# Substitutions in a nanobody against a drug:proton antiporter

The target was a drug:proton antiporter from Alphaproteobacteria.

Target sequence, possibly a single domain: MSLSISVTEDLETCFALRHQVFVEEQGVPVEEEQDALDGSATHLLALQDGVPVGTARIVFNGNTAKIGRVCVLSSTRGTGLGAKLIEAAVDAARARPGVTKAKLGAQIHALGFYEKLGFTAFGPVYDDAGIDHRDMVRDFT

Starting nanobody, numbered sequentially rather than by an antibody scheme: QLQLVESGGGLVQAGGSMRLSCAASRNIEWFWVGWHRQAPGKQRELVAKILLTHANYADSVKGRFTISRDNTKNTVYLQMNSLKVEDTAVYYCAAYMFSEMREYWGQGTQVTVSS

In silico complex, binder last:
């Protein structure tokens, strides 16, 4: 069993994974899934035994890396892949000069998952696409 | 090792429809699979490709062609509607296997659209 998670320029494969999870499974409107940040963002691709299984996106703003669009195929959930994908995103963010923290918006039901990965919730609960969220941060310092 | 065999090509009147099939020798669910075409004297061009449920189309065929697949038959389809003379070409099935970083190609099937 081999797992590879790396920065990629293969946006179309990342988009296919996001489409499967966010559009098909979660019902995000197709016109809202991609946005103008995709072209300049850093994208990660996870391959399990040569099969594309997960992706994440990092948008940099100043000293902060915003991690988003995190998804894994349903067949790979509960295997620890999601955690490895987030840690790979954090590692890529840390490697960028001047970046001192990572942030993400977490669905309320996923706060515990991200807390085990060193993120801390902050700010108010807010609605995003009909699901309650909170922002979370992991400081590298 | 993957074999791809196209079928369904032939002669059709402009405005008509045709469906191409690409039978794969093994499961291709996790591959980019698609169709390219080459008209006489032109370079081969992508027509449509699909991975999982995500399909991409060339602008020239968007709205007229639909790619789909049946994973139980290891088969990918190209439904071509509102055909134009400009769609005349040899159509090739292609698949990209991530684990080998390799493309596999069929032998092609001729589509001829007459006015």

Every structure and every verdict on binding below came from prediction, not measurement.

## Trial 1: L52W

The nanobody's L52, in the CDR2 loop, lay against target Q20 and was replaced with tryptophan. The variant underperformed the starting design in silico, so leucine stayed. It could not be placed reliably on the target, perhaps because the indole needed more room than this site offered.

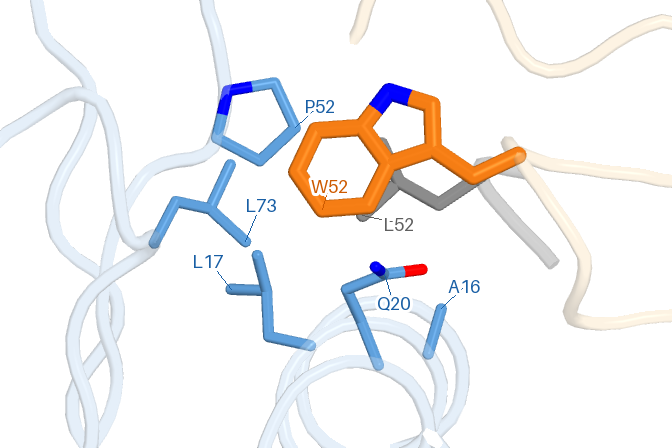
L52W laid onto the earlier design's pose, with the old side chain in gray, the new one in orange and target A16, L17, Q20, P52 and L73 in blue. The close-ups each come from a single predicted structure, whose polar contacts are dashed; the text follows the consensus of the predictions, so the two can differ.

## Trial 2: H54Y

Tyrosine replaced H54, a CDR2 residue that touched F15, A16 and H19 on a target helix. The variant was predicted to bind much more tightly and became the best design so far. Y54 kept those contacts and added a hydrogen bond to Q34 in a target loop. The gain could have come from that bond or from the larger ring covering the helix more fully.

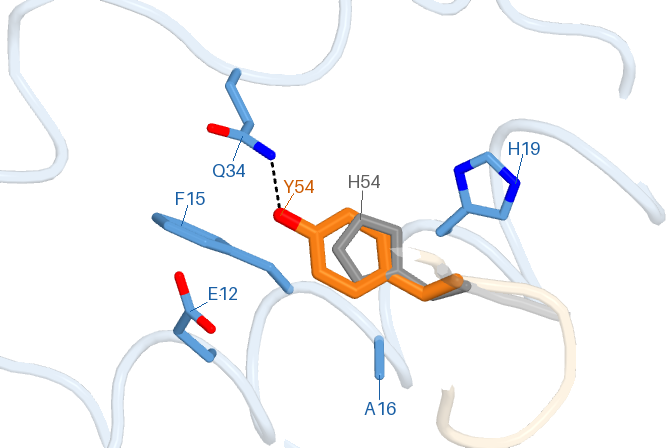
H54Y beside target E12, F15, A16, H19 and Q34.

## Trial 3: W30F

In CDR1, W30 rested on the hydrophobic target residues V51 and L73. Changing it to phenylalanine gave a better predicted binder, and W30F was carried forward with H54Y. F30 touched the same residues, so the contacts alone did not explain the gain. The smaller ring, lacking the polar indole NH, may have suited this nonpolar patch better.

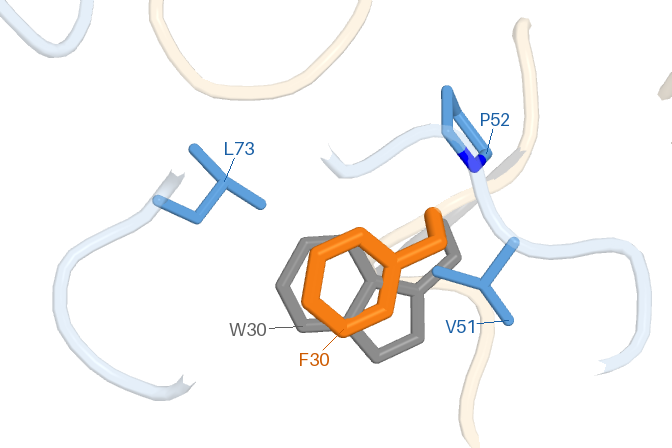
W30F with target V51, P52 and L73.

## Trial 4: L51H

Histidine was tried in place of CDR2 residue L51, which contacted T13 and A16 on the target helix. The predicted effect was strongly negative, and leucine was retained. No dependable model of the complex emerged. A polar ring may have been costly to bury against the methyl groups of threonine and alanine.

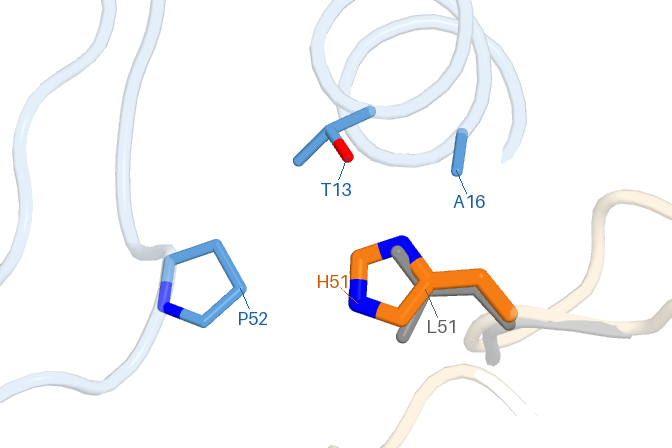
L51H superimposed on the earlier design's pose, near target T13, A16 and P52.

## Trial 5: F30V

The binder's F30, in contact with target V51 and L73, was shortened to valine. This substitution was computed to be unfavorable and was dropped. V30 still met V51 but lost L73, which suggested that the position needed enough reach to span the patch as well as a nonpolar surface.

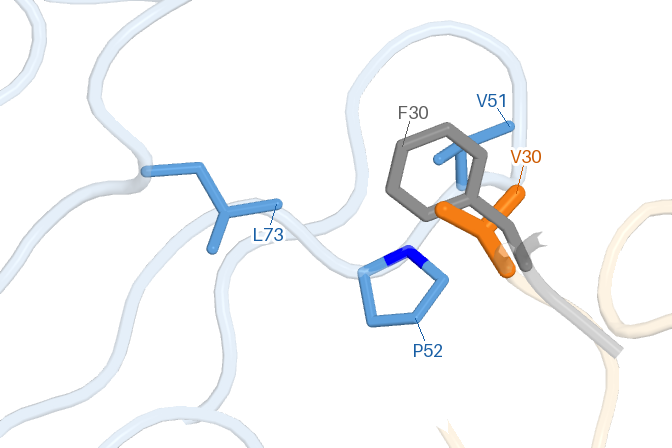
F30V next to target V51, P52 and L73.

## Trial 6: S99L

S99 in CDR3 sat against G50 in a target loop and was changed to leucine. The result was a much poorer predicted binder, so serine remained. L99 also touched G50, leaving no evident cause among the contacts. Because glycine lets a partner approach the backbone closely, there may have been little space for a larger side chain.

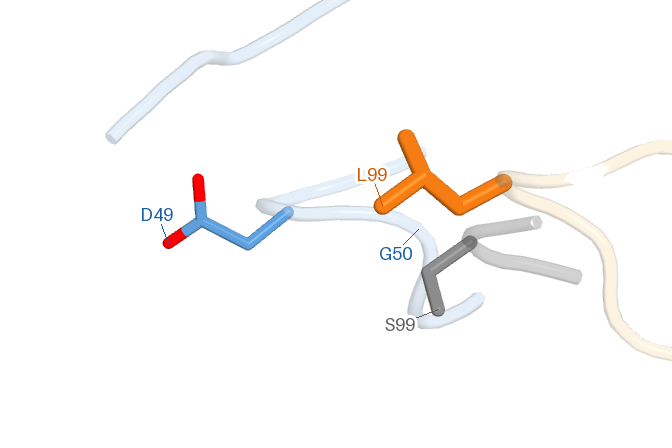
S99L alongside target D49 and G50.

## Trial 7: N56L

Leucine took the place of N56, a CDR2 residue hydrogen-bonded to target E12. In silico the variant outperformed the best design so far, and N56L joined W30F/H54Y. L56 gave up the hydrogen bond and leaned against E12 instead. Glutamate has a short nonpolar stem beneath its charge, and covering it may have been worth more than a hydrogen bond that water could also supply.

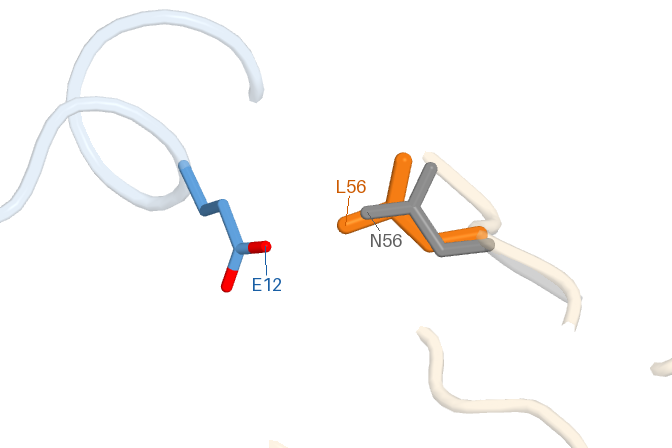
N56L and target E12.

## Trial 8: T53H

T53 in CDR2, which formed a hydrogen bond with target Q20 and touched E24, became histidine. The variant was predicted to bind far more weakly and was set aside. Its position on the target was uncertain. The bulkier imidazole probably could not reproduce the short-range hydrogen bonding of threonine.

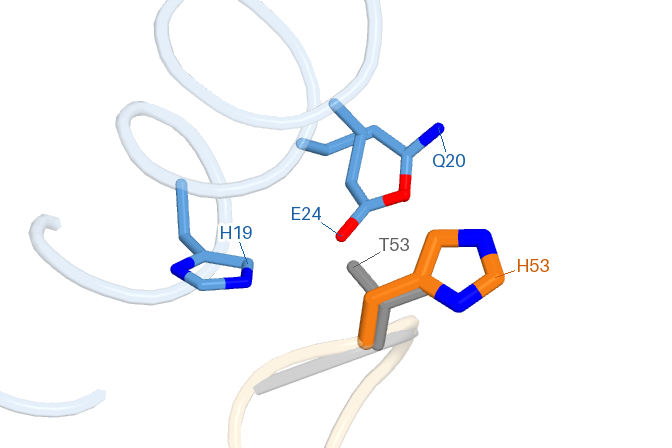
T53H overlaid on the earlier design's pose, with target H19, Q20 and E24.

## Trial 9: L51Y

The binder's L51, still seated on target T13 and A16, was exchanged for tyrosine. This variant underperformed by a wide margin in silico, and leucine again stayed. As with histidine, the prediction yielded no trustworthy binding arrangement. Both results suggested that a rigid ring bearing a polar group fitted poorly where an aliphatic side chain had met the helix.

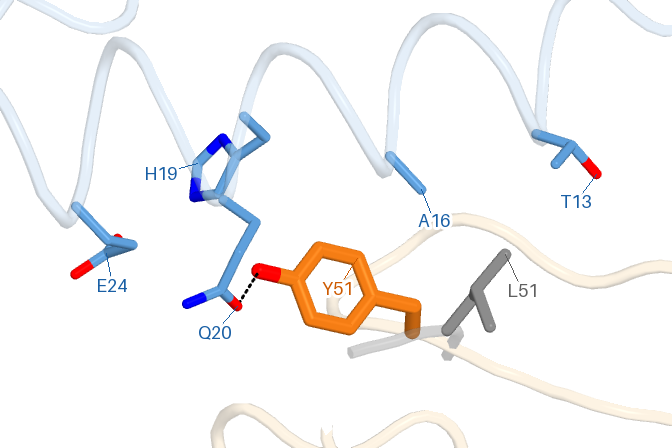
L51Y with target T13, A16, H19, Q20 and E24.

## Trial 10: Y54N

Asparagine replaced the binder's Y54, which covered target F15, A16 and H19 and hydrogen-bonded to Q34. The change was computed to be highly unfavorable and was not kept. N54 stayed in contact with A16 and H19 but reached neither F15 nor Q34. Losing the ring's packing against F15 was a plausible cause, although this trial did not separate it from the lost hydrogen bond.

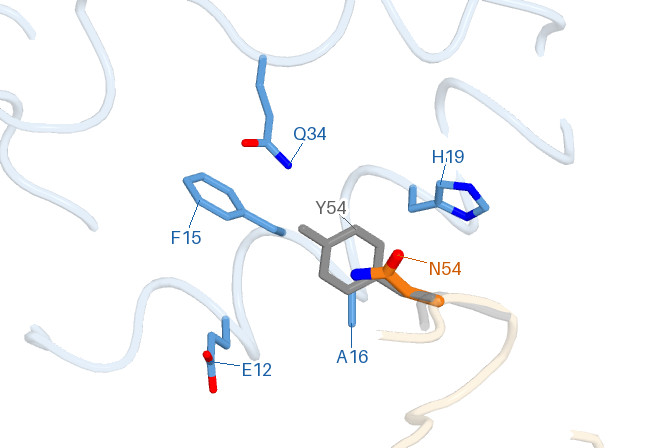
Y54N among target E12, F15, A16, H19 and Q34.

## Trial 11: L52Q

L52, the CDR2 neighbor of target Q20, was changed to glutamine. A large negative effect was predicted, and the best design so far was unchanged. Q52 only grazed Q20, even though two amides could in principle have hydrogen-bonded. Together with L52W, this pointed to a preference for a nonpolar side chain of moderate size.

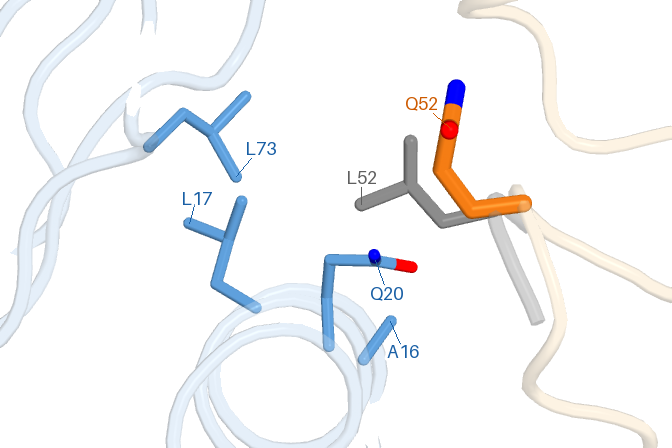
L52Q near target A16, L17, Q20 and L73.

## Trial 12: L56F

Phenylalanine was substituted for the binder's L56, which lay along target E12. It made a poorer predicted binder, so L56 was kept. F56 had only marginal contact with E12. Hydrophobicity alone seemed insufficient here, since the flat ring apparently could not settle against the glutamate as leucine had.

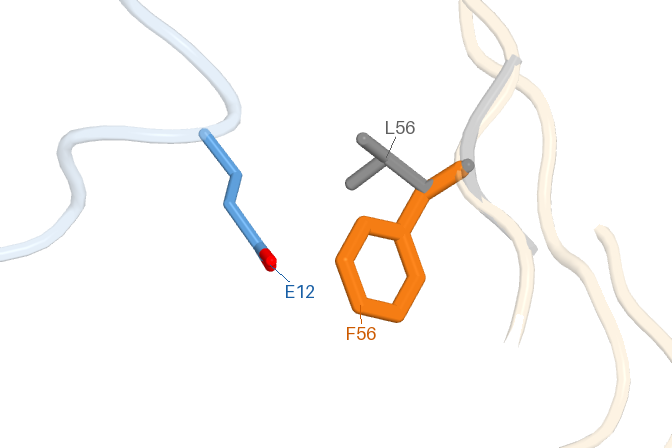
L56F beside target E12.

## Trial 13: W32T

W32 in CDR1 rested against target E12 and A16 and made a hydrogen bond to T13. With threonine in its place, the nanobody was predicted to bind much more weakly, and the substitution was discarded. The complex could not be modelled with confidence. Threonine was probably too short to replace an indole that offered both a broad surface and a hydrogen-bond donor.

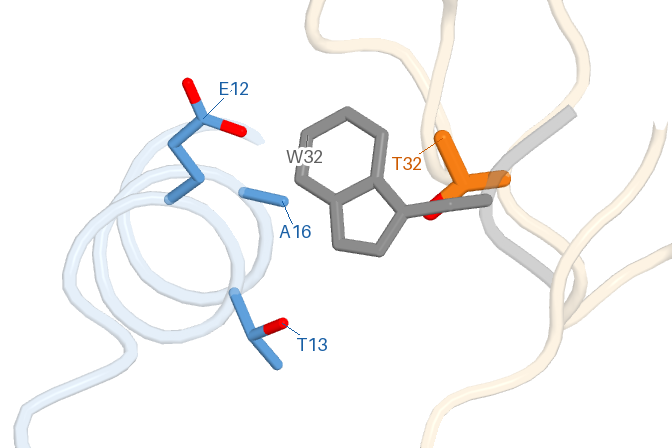
W32T with target E12, T13 and A16.

## Trial 14: F98I

The CDR3 residue F98, which touched target T13 and P52, was changed to isoleucine. Predicted binding was essentially unchanged, and F98 stayed. I98 kept P52 and lost T13, while the binder's S99 regained a contact with target G50 that the best design so far lacked. These changes may have offset one another.

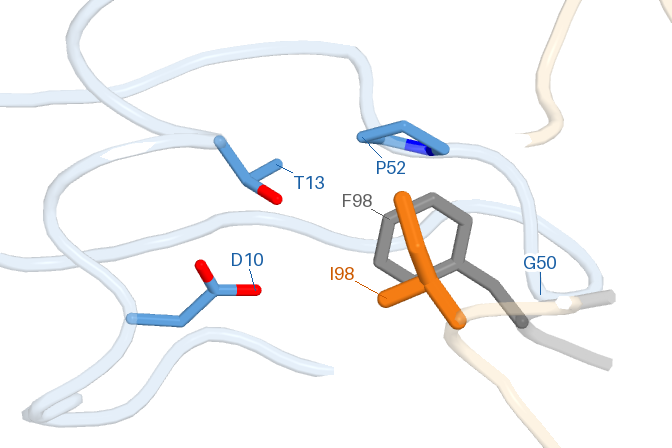
F98I amid target D10, T13, G50 and P52.

## Trial 15: Y54F

Changing the binder's Y54 to phenylalanine removed the hydroxyl from a residue that contacted target F15, A16 and H19 and hydrogen-bonded to Q34. The predicted effect was about neutral, and tyrosine was retained. F54 preserved the packing without the bond to Q34. Read alongside H54Y and Y54N, this implied that the six-membered aromatic ring supplied most of the benefit.

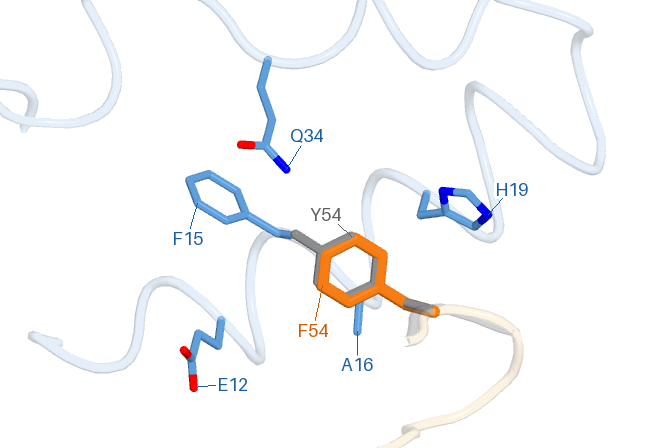
Y54F next to target E12, F15, A16, H19 and Q34.

## Trial 16: K49A

K49 in CDR2 formed a salt bridge with target E12 and was cut back to alanine. The substitution was computed to be strongly unfavorable, so lysine remained. No convincing bound orientation was found. Alanine could not pair with the glutamate, and the likely cost was a negative charge left without its partner beside the binder's W32 and L56.

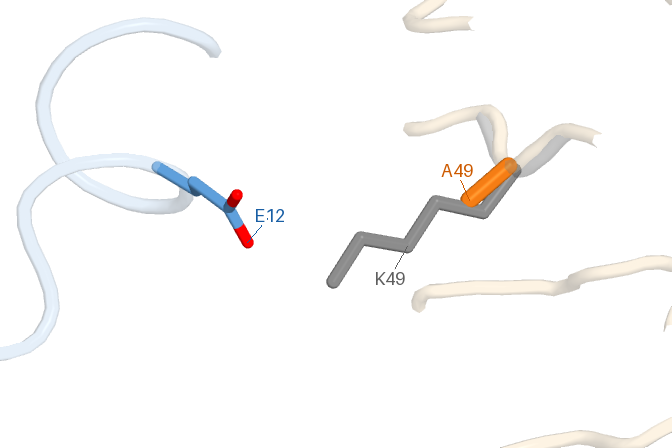
K49A placed on the earlier design's pose, with target E12.

## The final design: W30F/H54Y/N56L

The best design overall carried W30F/H54Y/N56L. It was predicted to bind far more tightly than the starting nanobody, and its interface was modelled with confidence.

Final sequence: QLQLVESGGGLVQAGGSMRLSCAASRNIEFFWVGWHRQAPGKQRELVAKILLTYALYADSVKGRFTISRDNTKNTVYLQMNSLKVEDTAVYYCAAYMFSEMREYWGQGTQVTVSS

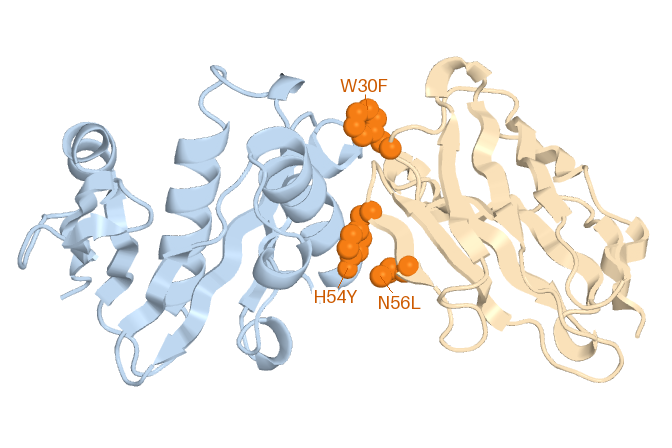
The whole final complex, with the target in pale blue, the binder in pale orange and the side chains of W30F/H54Y/N56L as orange spheres.

## What the target wants from a binder

The predictions favored a binder that held the target's helical surface from E12 to E24 with CDR2 and W32 of CDR1. Around target E12, T13 and A16, they favored the positive charge of K49, the broad indole of W32 and leucines at binder positions 51 and 56. Toward target Q20 and E24, the preferred residues were a medium-sized nonpolar L52 and a small hydrogen-bonding T53. Binder position 54 did best with tyrosine or phenylalanine against target F15, A16 and H19, and the hydroxyl appeared dispensable.

Beside the helix, phenylalanine at binder position 30 suited target V51 and L73 better than either tryptophan or valine. In CDR3, position 98 accepted phenylalanine or isoleucine against target P52, while position 99 favored serine over leucine.

The predictions argued against removing the binder's K49 salt bridge, trading its aromatic residues at 30, 32 or 54 for small ones, making 51 or 52 polar, and introducing rings at 51, 52, 53 or 56. Overall they favored closely fitting side chains over sheer bulk, with nonpolar packing useful even against polar target residues.